The binder covered a surface of the glycine cleavage system H protein from Limosilactobacillus that was formed by β-strands and adjoining loops, with aromatic and aliphatic side chains lying among several acidic ones. All structures and effects on binding reported here were computed by prediction, and none was measured in a laboratory.

Target sequence: MRELANPWHQEYQGRVVVLSLTTEAQRILGPVEYWDLPEVGAKVVSNQPLIVVMAKWRYTDLTLPVNGTVVARNPRAVGWAERGATDWILRIECN

Starting minibinder, 73 residues: LNMTIKEVIVELITLVRHQGDYERAFALAEEALNDEQFSYIFPDPLRQRILGVKDIDEVISMMGSAYIEAERR

Folding the sequences together gives this model.
């Protein structure tokens, strides 16, 4: 995980952060095949490894960079990731 | 087992992280580790090491990592 110390690109829309993988994280992981994401409505904390990613080069969990509540998940990234998965993964309303 | 290794790993994640059913998760992991179709992923001594682990989250992580390692070949 130390190679992925900050895998998240964060883009704010008010109190909501839109999370996507950085280019470096995408290179290290390779194409993602499966995402285990917290459910919409879930409370999340930044010190818990709440995400599992199974990708071409790595199987790992990820922590989130913020505390808050999940308000959206990209449907193309939930579970078995669609080929050519999108640039955004989660939207979190920050505390 | 009538499952691929990827399906096994996903089911283990589901059992542990979303259902809290650790007993079924350990049972599935043990069944998969002893299934000859996956022996190329879990050769001894790795298989025996995983079977001895008491933390199901660690078991799943070791199995997922072993799968990725096997796929690199």
């Amino acid at each position: 995980m130390r190679e992925l110390a900050n895998p998240w690109h964060q883009e704010y829309q008010g109190r909501v952060v839109v999370l996507s993988l950085t280019t470096e994280a995408q290179r290290i992981l390779g194409p993602v095949e499966y995402w285990d994401l917290p459910e919409v409505g879930a409370k999340v904390v930044s010190n818990q490894p709440l995400i599992v990613v199974m990708a071409k080069w790595r199987y790992t969990d990820l922590t989130l960079p913020v505390n808050g509540t999940v308000v959206a998940r990209n449907p193309r990234a939930v579970g078995w990731a669609e080929r050519g998965a999108t640039d955004w993964i989660l939207r979190i309303e920050c505390n | 087992l009538n499952m691929t290794i990827k399906e096994v790993i996903v089911e283990l994640i589901t059992l542990v992280r979303h259902q809290g059913d650790y007993e079924r998760a350990f049972a599935l992991a043990e069944e998969a580790l002893n299934d000859e179709q996956f022996s190329y992923i879990f050769p001894d001594p790795l298989r025996q090491r995983i079977l001895g682990v008491k933390d199901i989250d660690e078991v799943i992580s070791m199995m997922g990592s072993a799968y990725i390692e096997a796929e690199r070949r």

Two binder helices formed the starting interface. Helix 1 lay against target Y34, V52, M54, Y59 and W80 and reached the acidic E33, D36 and D61, while helix 4 met target M54, W57, R58 and Y59. Each variant was made by mutating the best binder design so far and was compared with it.

S65N changed a helix 4 serine that only grazed target Y59. The mutation was predicted to enhance affinity and was carried forward. The asparagine packed against Y59 and hydrogen-bonded to its backbone, probably because its amide reached farther than the serine hydroxyl. Binder I9, I13 and S61 gained packing against target M54, Y34 and Y59, respectively, although binder K6 lost its salt bridge to target E33.

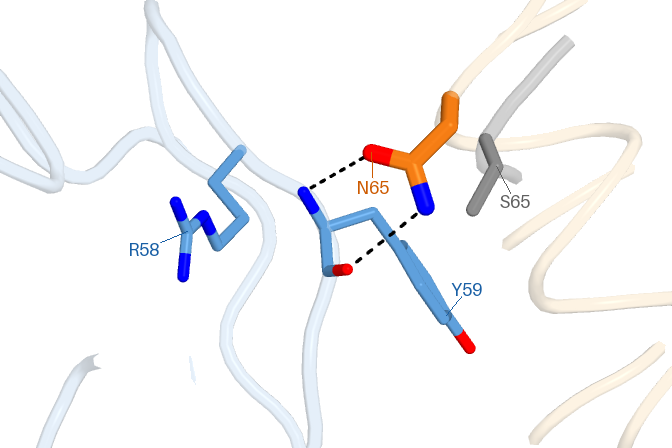
S65N beside target R58 and Y59, with the old side chain in gray, the new one in orange and target residues in blue. These views use one predicted model apiece and draw its polar contacts as dashes; the text counts only contacts that most of the models share.

G64L replaced the neighbouring glycine, which also lay at the edge of contact with target Y59. This variant was modelled to bind far worse, and no reliable bound arrangement emerged. A leucine may have been too large for the space between helix 4 and the target.

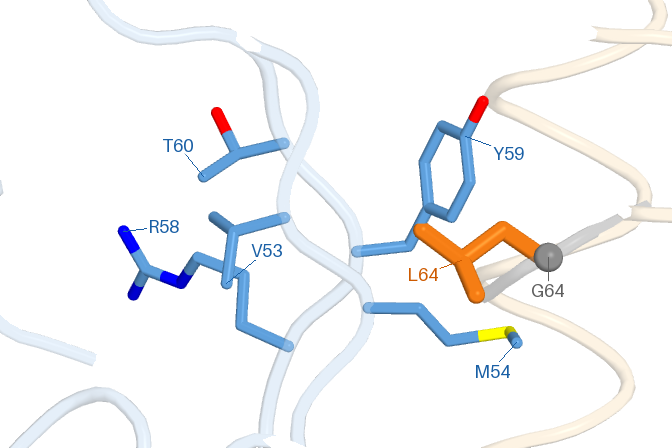
G64L laid onto the earlier design's pose, near target M54, R58 and Y59.

R72K altered a helix 4 arginine that rested against target W57 and hydrogen-bonded to its backbone. The prediction was parity in affinity, and R72 was retained. Lysine kept the packing but lost the hydrogen bond, while binder K6 regained its salt bridge to target E33. Either that hydrogen bond contributed little or the two changes offset each other.

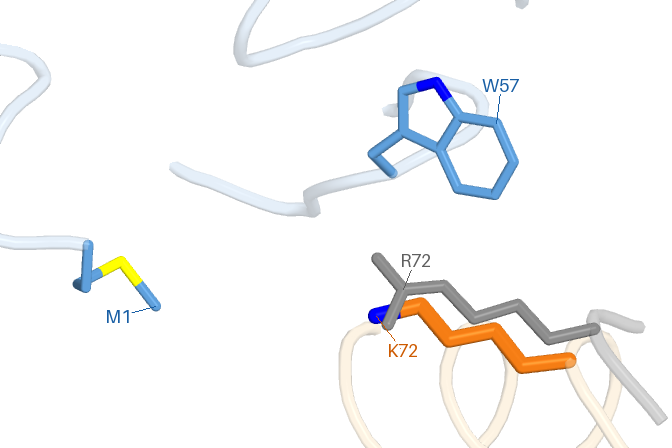
R72K beside target M1 and W57.

I13M exchanged a helix 1 isoleucine seated against target Y34, D36, V52 and Y59. The variant was expected to associate less readily than the best design so far. Methionine kept all of these partners except D36. Nearby, binder R17 paired with D36 and gave up its bonds to target D61 and the P49 backbone. The compact, branched isoleucine may have fitted the strand surface better while favouring the original placement of R17.

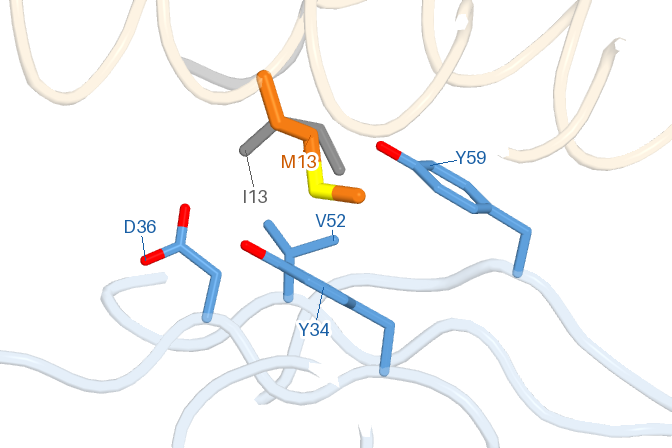
I13M among target Y34, D36, V52 and Y59.

H18S shortened a helix 1 histidine that lay against target D36 and hydrogen-bonded to it. In the prediction, it came out far behind the best design so far. Serine made no lasting target contact, presumably because its hydroxyl could not reach the carboxylate. The return of the salt bridge between binder K6 and target E33 did not compensate.

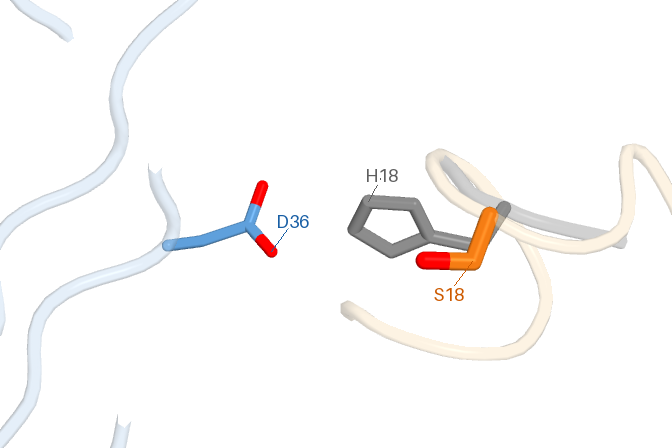
H18S beside target D36.

T4S/N65D combined a change at a loop threonine, which had no stable target contact, with one at the asparagine bonded to the backbone of target Y59. The pair was predicted to reduce affinity sharply. S4 stayed off the interface, D65 only brushed Y59, and binder I13 and S61 lost packing against target Y34 and Y59, respectively. N65D was the likelier cause, since aspartate has the shape of asparagine but carries a charge and lacks its hydrogen-bond donor.

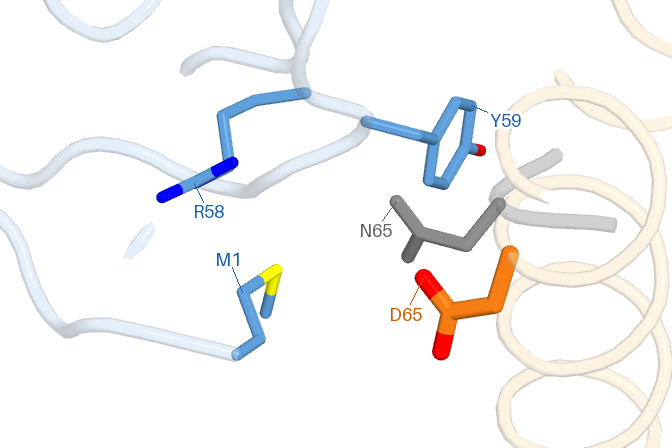
N65D near target M1, R58 and Y59.

Y22D/D57S changed binder positions in helices 2 and 4, neither of which consistently touched the target. Modelled binding was about the same, and the pair was not kept. Both new residues remained outside the interface, which probably explained the tolerance. Binder R17 switched its salt bridge from target D61 to D36 and added a hydrogen bond to the backbone of target L50.

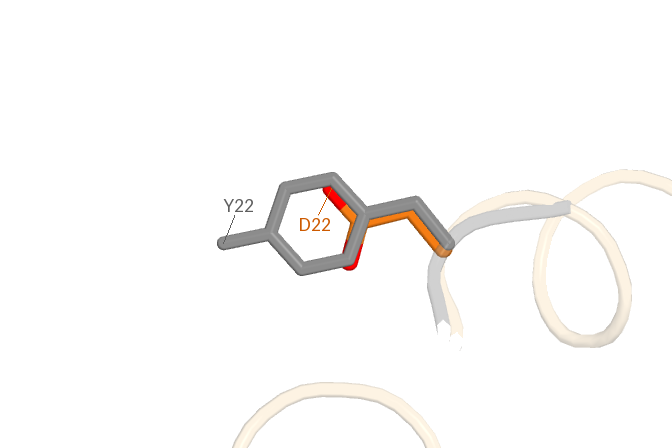
Y22D, with no target residue close enough to be drawn.

H18Y/I68Q replaced both the histidine bonded to target D36 and a helix 4 isoleucine that lay across target W57, R58 and Y59. The result was a large loss of predicted affinity. The binder could not be placed reliably, so its contacts offered no explanation. Tyrosine may have been too long for the D36 site, or glutamine too polar for the aromatic patch, but the effects were not separated.

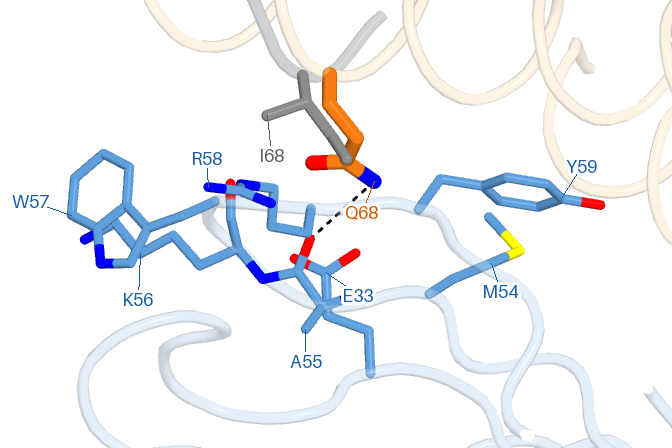
I68Q with the surrounding target residues, including W57, R58 and Y59.

K6V substituted a helix 1 lysine that packed against target M54 and W80. The variant was computed to bind less well than the best design so far. Valine still reached W80 but no longer M54. Because the parent design lacked the salt bridge to target E33, the result suggested that the long aliphatic stem of lysine was useful in itself.

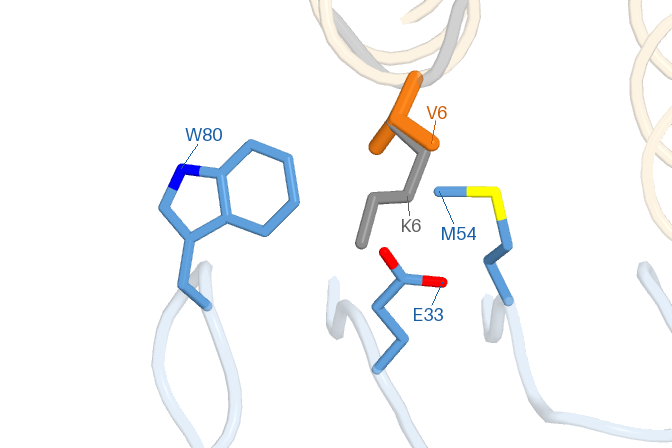
K6V beside target E33, M54 and W80.

I9W/R17H altered two helix 1 residues. I9 had touched target M54 and Y59, while R17 had packed against target V52, hydrogen-bonded to the P49 backbone and formed a salt bridge with D61. The prediction put this variant far behind the best design so far, without a dependable binding geometry. Crowding by tryptophan and the shorter reach of a largely neutral histidine were both plausible causes.

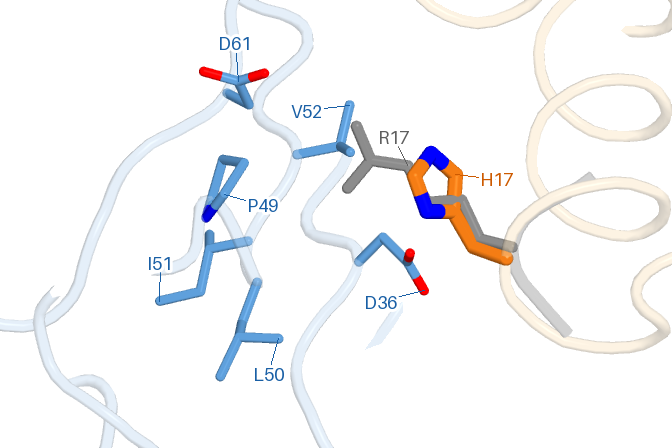
R17H near target D36, P49, V52 and D61.

I68W enlarged the isoleucine lying against target W57, R58 and Y59. It was predicted to reduce affinity greatly, and the position of the binder became uncertain. Although the neighbouring target residues included aromatic rings, the space among them seemed better suited to a compact aliphatic group than to a broad, rigid indole.

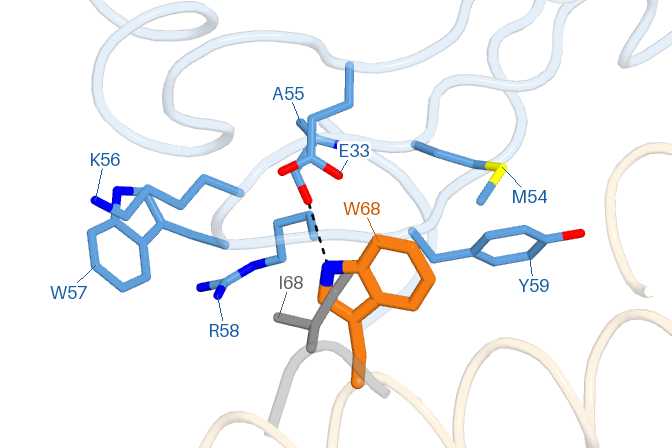
I68W among target residues including M54, W57, R58 and Y59.

I60M/N65Y changed two helix 4 residues that packed against target Y59, with N65 also bonding to its backbone. This variant was expected to bind much more weakly. M60 only skimmed Y59, and Y65 made marginal contact with target M1 and Y59 without the hydrogen bond. Binder I13 and S61 also lost their packing against Y59, although K6 recovered its salt bridge to target E33. The general loosening around Y59 probably accounted for the loss, which could not be assigned to either mutation alone.

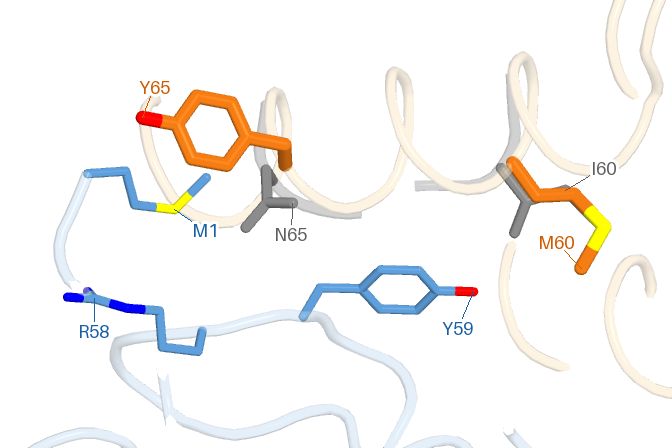
I60M/N65Y near target M1, R58 and Y59.

N65G removed the side chain that held target Y59 through both packing and a backbone hydrogen bond. Predicted affinity fell steeply. Glycine made no persistent contact, binder I68 lost its packing against target R58 and Y59, and binder K6 left target M54. The asparagine thus appeared to help seat the rest of helix 4, though glycine may also have made the helix less stable.

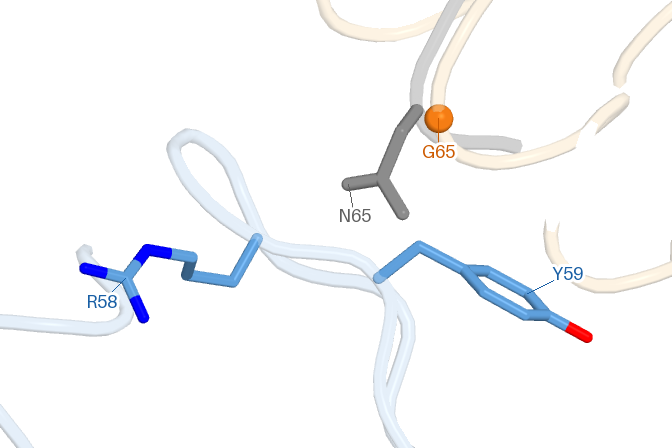
N65G beside target R58 and Y59.

S61Y/N65F put aromatic rings in place of a helix 4 serine that touched target Y59 and the asparagine bonded to the Y59 backbone. The variant was modelled to associate far less readily than the best design so far, and no trustworthy complex was obtained. Phenylalanine could not have supplied the side-chain hydrogen bond, and two rings on successive helical turns may have crowded Y59.

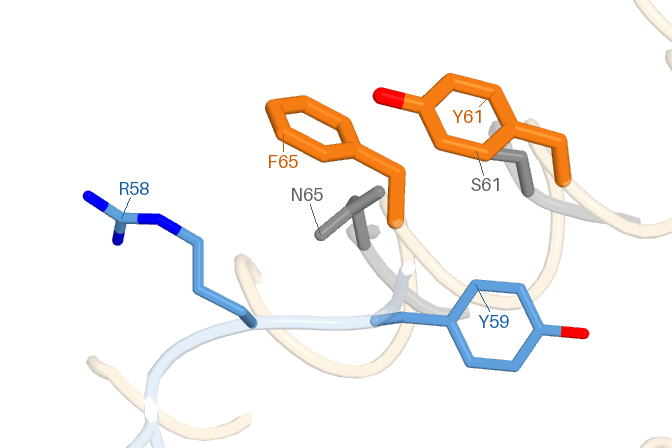
S61Y/N65F beside target R58 and Y59.

N65R exchanged the same asparagine, anchored on target Y59, for a longer, positively charged hydrogen-bond donor. It came out behind the best design so far in predicted binding. Arginine bonded to the backbone of target K56 instead, and the binder shifted. Binder I9 and Y67 gained target W80 and binder I68 gained target E33, but K6, I9 and I13 lost packing against target M54, Y59 and D36, respectively. A donor at this position apparently also needed the appropriate length.

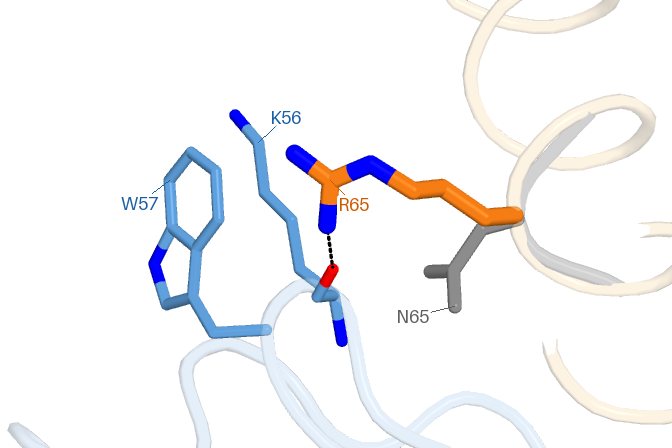
N65R near target K56 and W57, with the old binder laid onto the new pose.

Y67K replaced a helix 4 tyrosine that rested on target M54. The mutation was predicted to enhance affinity and was carried forward with S65N. Lysine preserved the M54 packing and added a salt bridge to target E33, which also paired with binder K6 again. These attractions probably outweighed a new close approach between E33 and the similarly charged binder E71.

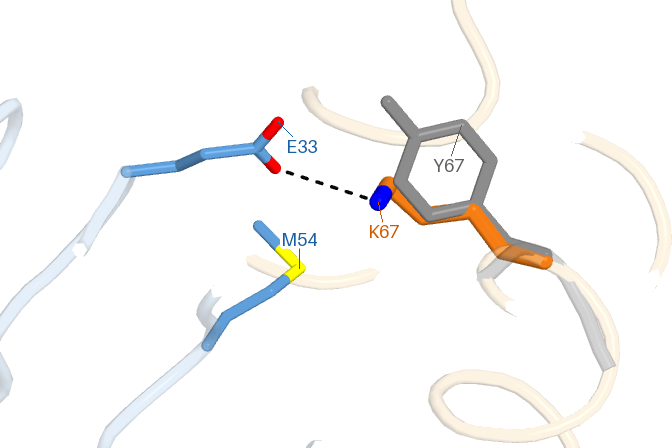
Y67K beside target E33 and M54.

G64A/K67G added a methyl group to the glycine bordering target Y59 and removed the lysine side chain that engaged target E33 and M54. The outcome was a gain in predicted affinity, and both mutations were kept. A64 packed against Y59, G67 had no regular target contact, and binder E71 no longer lay close to target E33. Alanine plausibly filled a gap too small for leucine, and reduced charge repulsion may have helped, but neither mutation was examined alone.

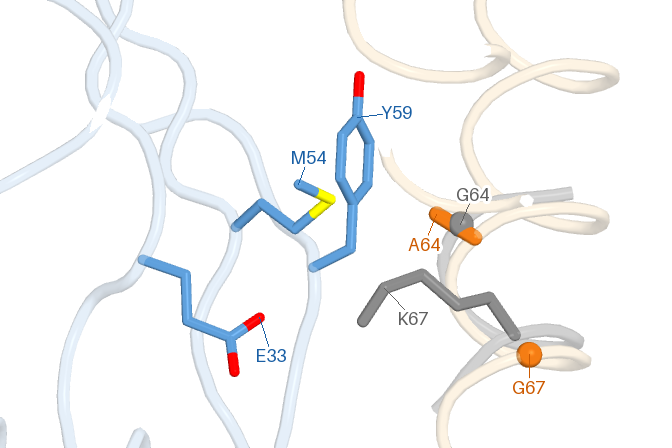
G64A/K67G with target E33, M54 and Y59.

K6L/R72K changed the lysine that now packed against target E33, M54 and W80 and formed a salt bridge with E33, along with the arginine resting on target W57. Computed binding was far worse. Leucine retained M54 and W80 but lost E33, K72 still touched W57, and binder N65 lost its packing against target Y59. Since R72K alone had been neutral in an earlier design, K6L was the more likely cause, perhaps because it left E33 without a positive partner.

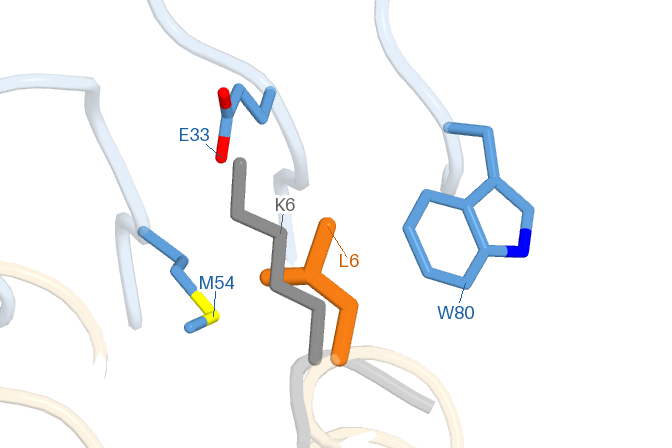
K6L beside target E33, M54 and W80.

R17E reversed the charge of the helix 1 arginine, which in this design lay against target V52 and hydrogen-bonded to the P49 backbone. The variant was predicted to associate far less readily than the best design so far, and its placement on the target was unresolved. Glutamate could not donate that hydrogen bond and would probably have been repelled by target D36 and D61.

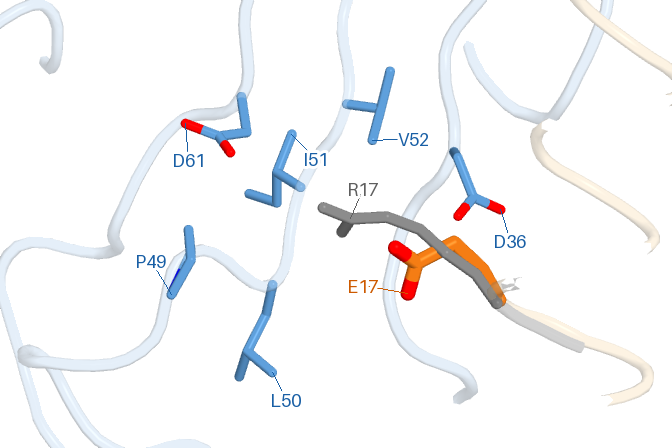
R17E laid onto the earlier design's pose, near target D36, P49, V52 and D61.

The best design overall differed from the start by G64A/N65/G67 in helix 4, that is, by the mutations G64A/S65N/Y67G. It was predicted to bind far better than the starting design, and its interface was modelled with confidence.

Final sequence: LNMTIKEVIVELITLVRHQGDYERAFALAEEALNDEQFSYIFPDPLRQRILGVKDIDEVISMMANAGIEAERR

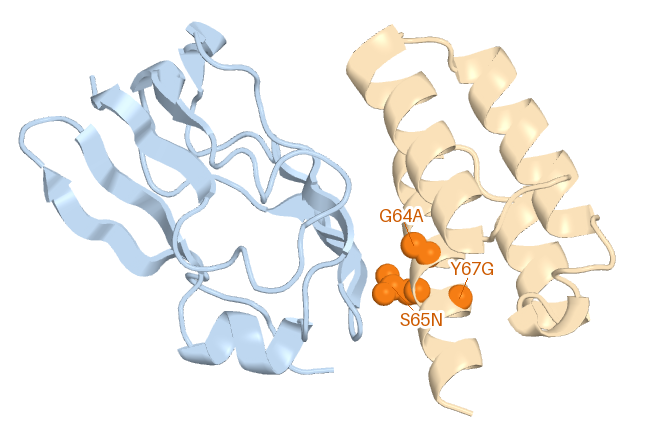
The final complex, with the target in pale blue, the binder in pale orange and the side chains that differ from the start as orange spheres.

Overall, the predictions favoured a binder that surrounded target Y59 with closely fitting side chains: I9 and I13 from helix 1, and I60, S61, A64, N65 and I68 from helix 4. Asparagine was preferred at binder position 65, where it bonded to the Y59 backbone. Position 64 suited a small residue, and positions 13 and 68 suited a branched aliphatic one. Binder V10 extended the hydrophobic contact to target Y34 and W80.

Around this core, the predictions favoured polar side chains with enough reach: lysine at binder position 6 to span target M54 and W80 and pair with E33, arginine at 17 for the target P49 backbone, and histidine at 18 for target D36. Binder position 72 accepted either arginine or lysine against target W57. At position 67, lysine outperformed tyrosine, but no side chain was required when A64 was present. The changes to avoid were bulky residues at 64 or 68, replacement of N65, loss of length or positive charge at 6, a short side chain at 18, and a negative charge at 17 beside the acidic residues of the target.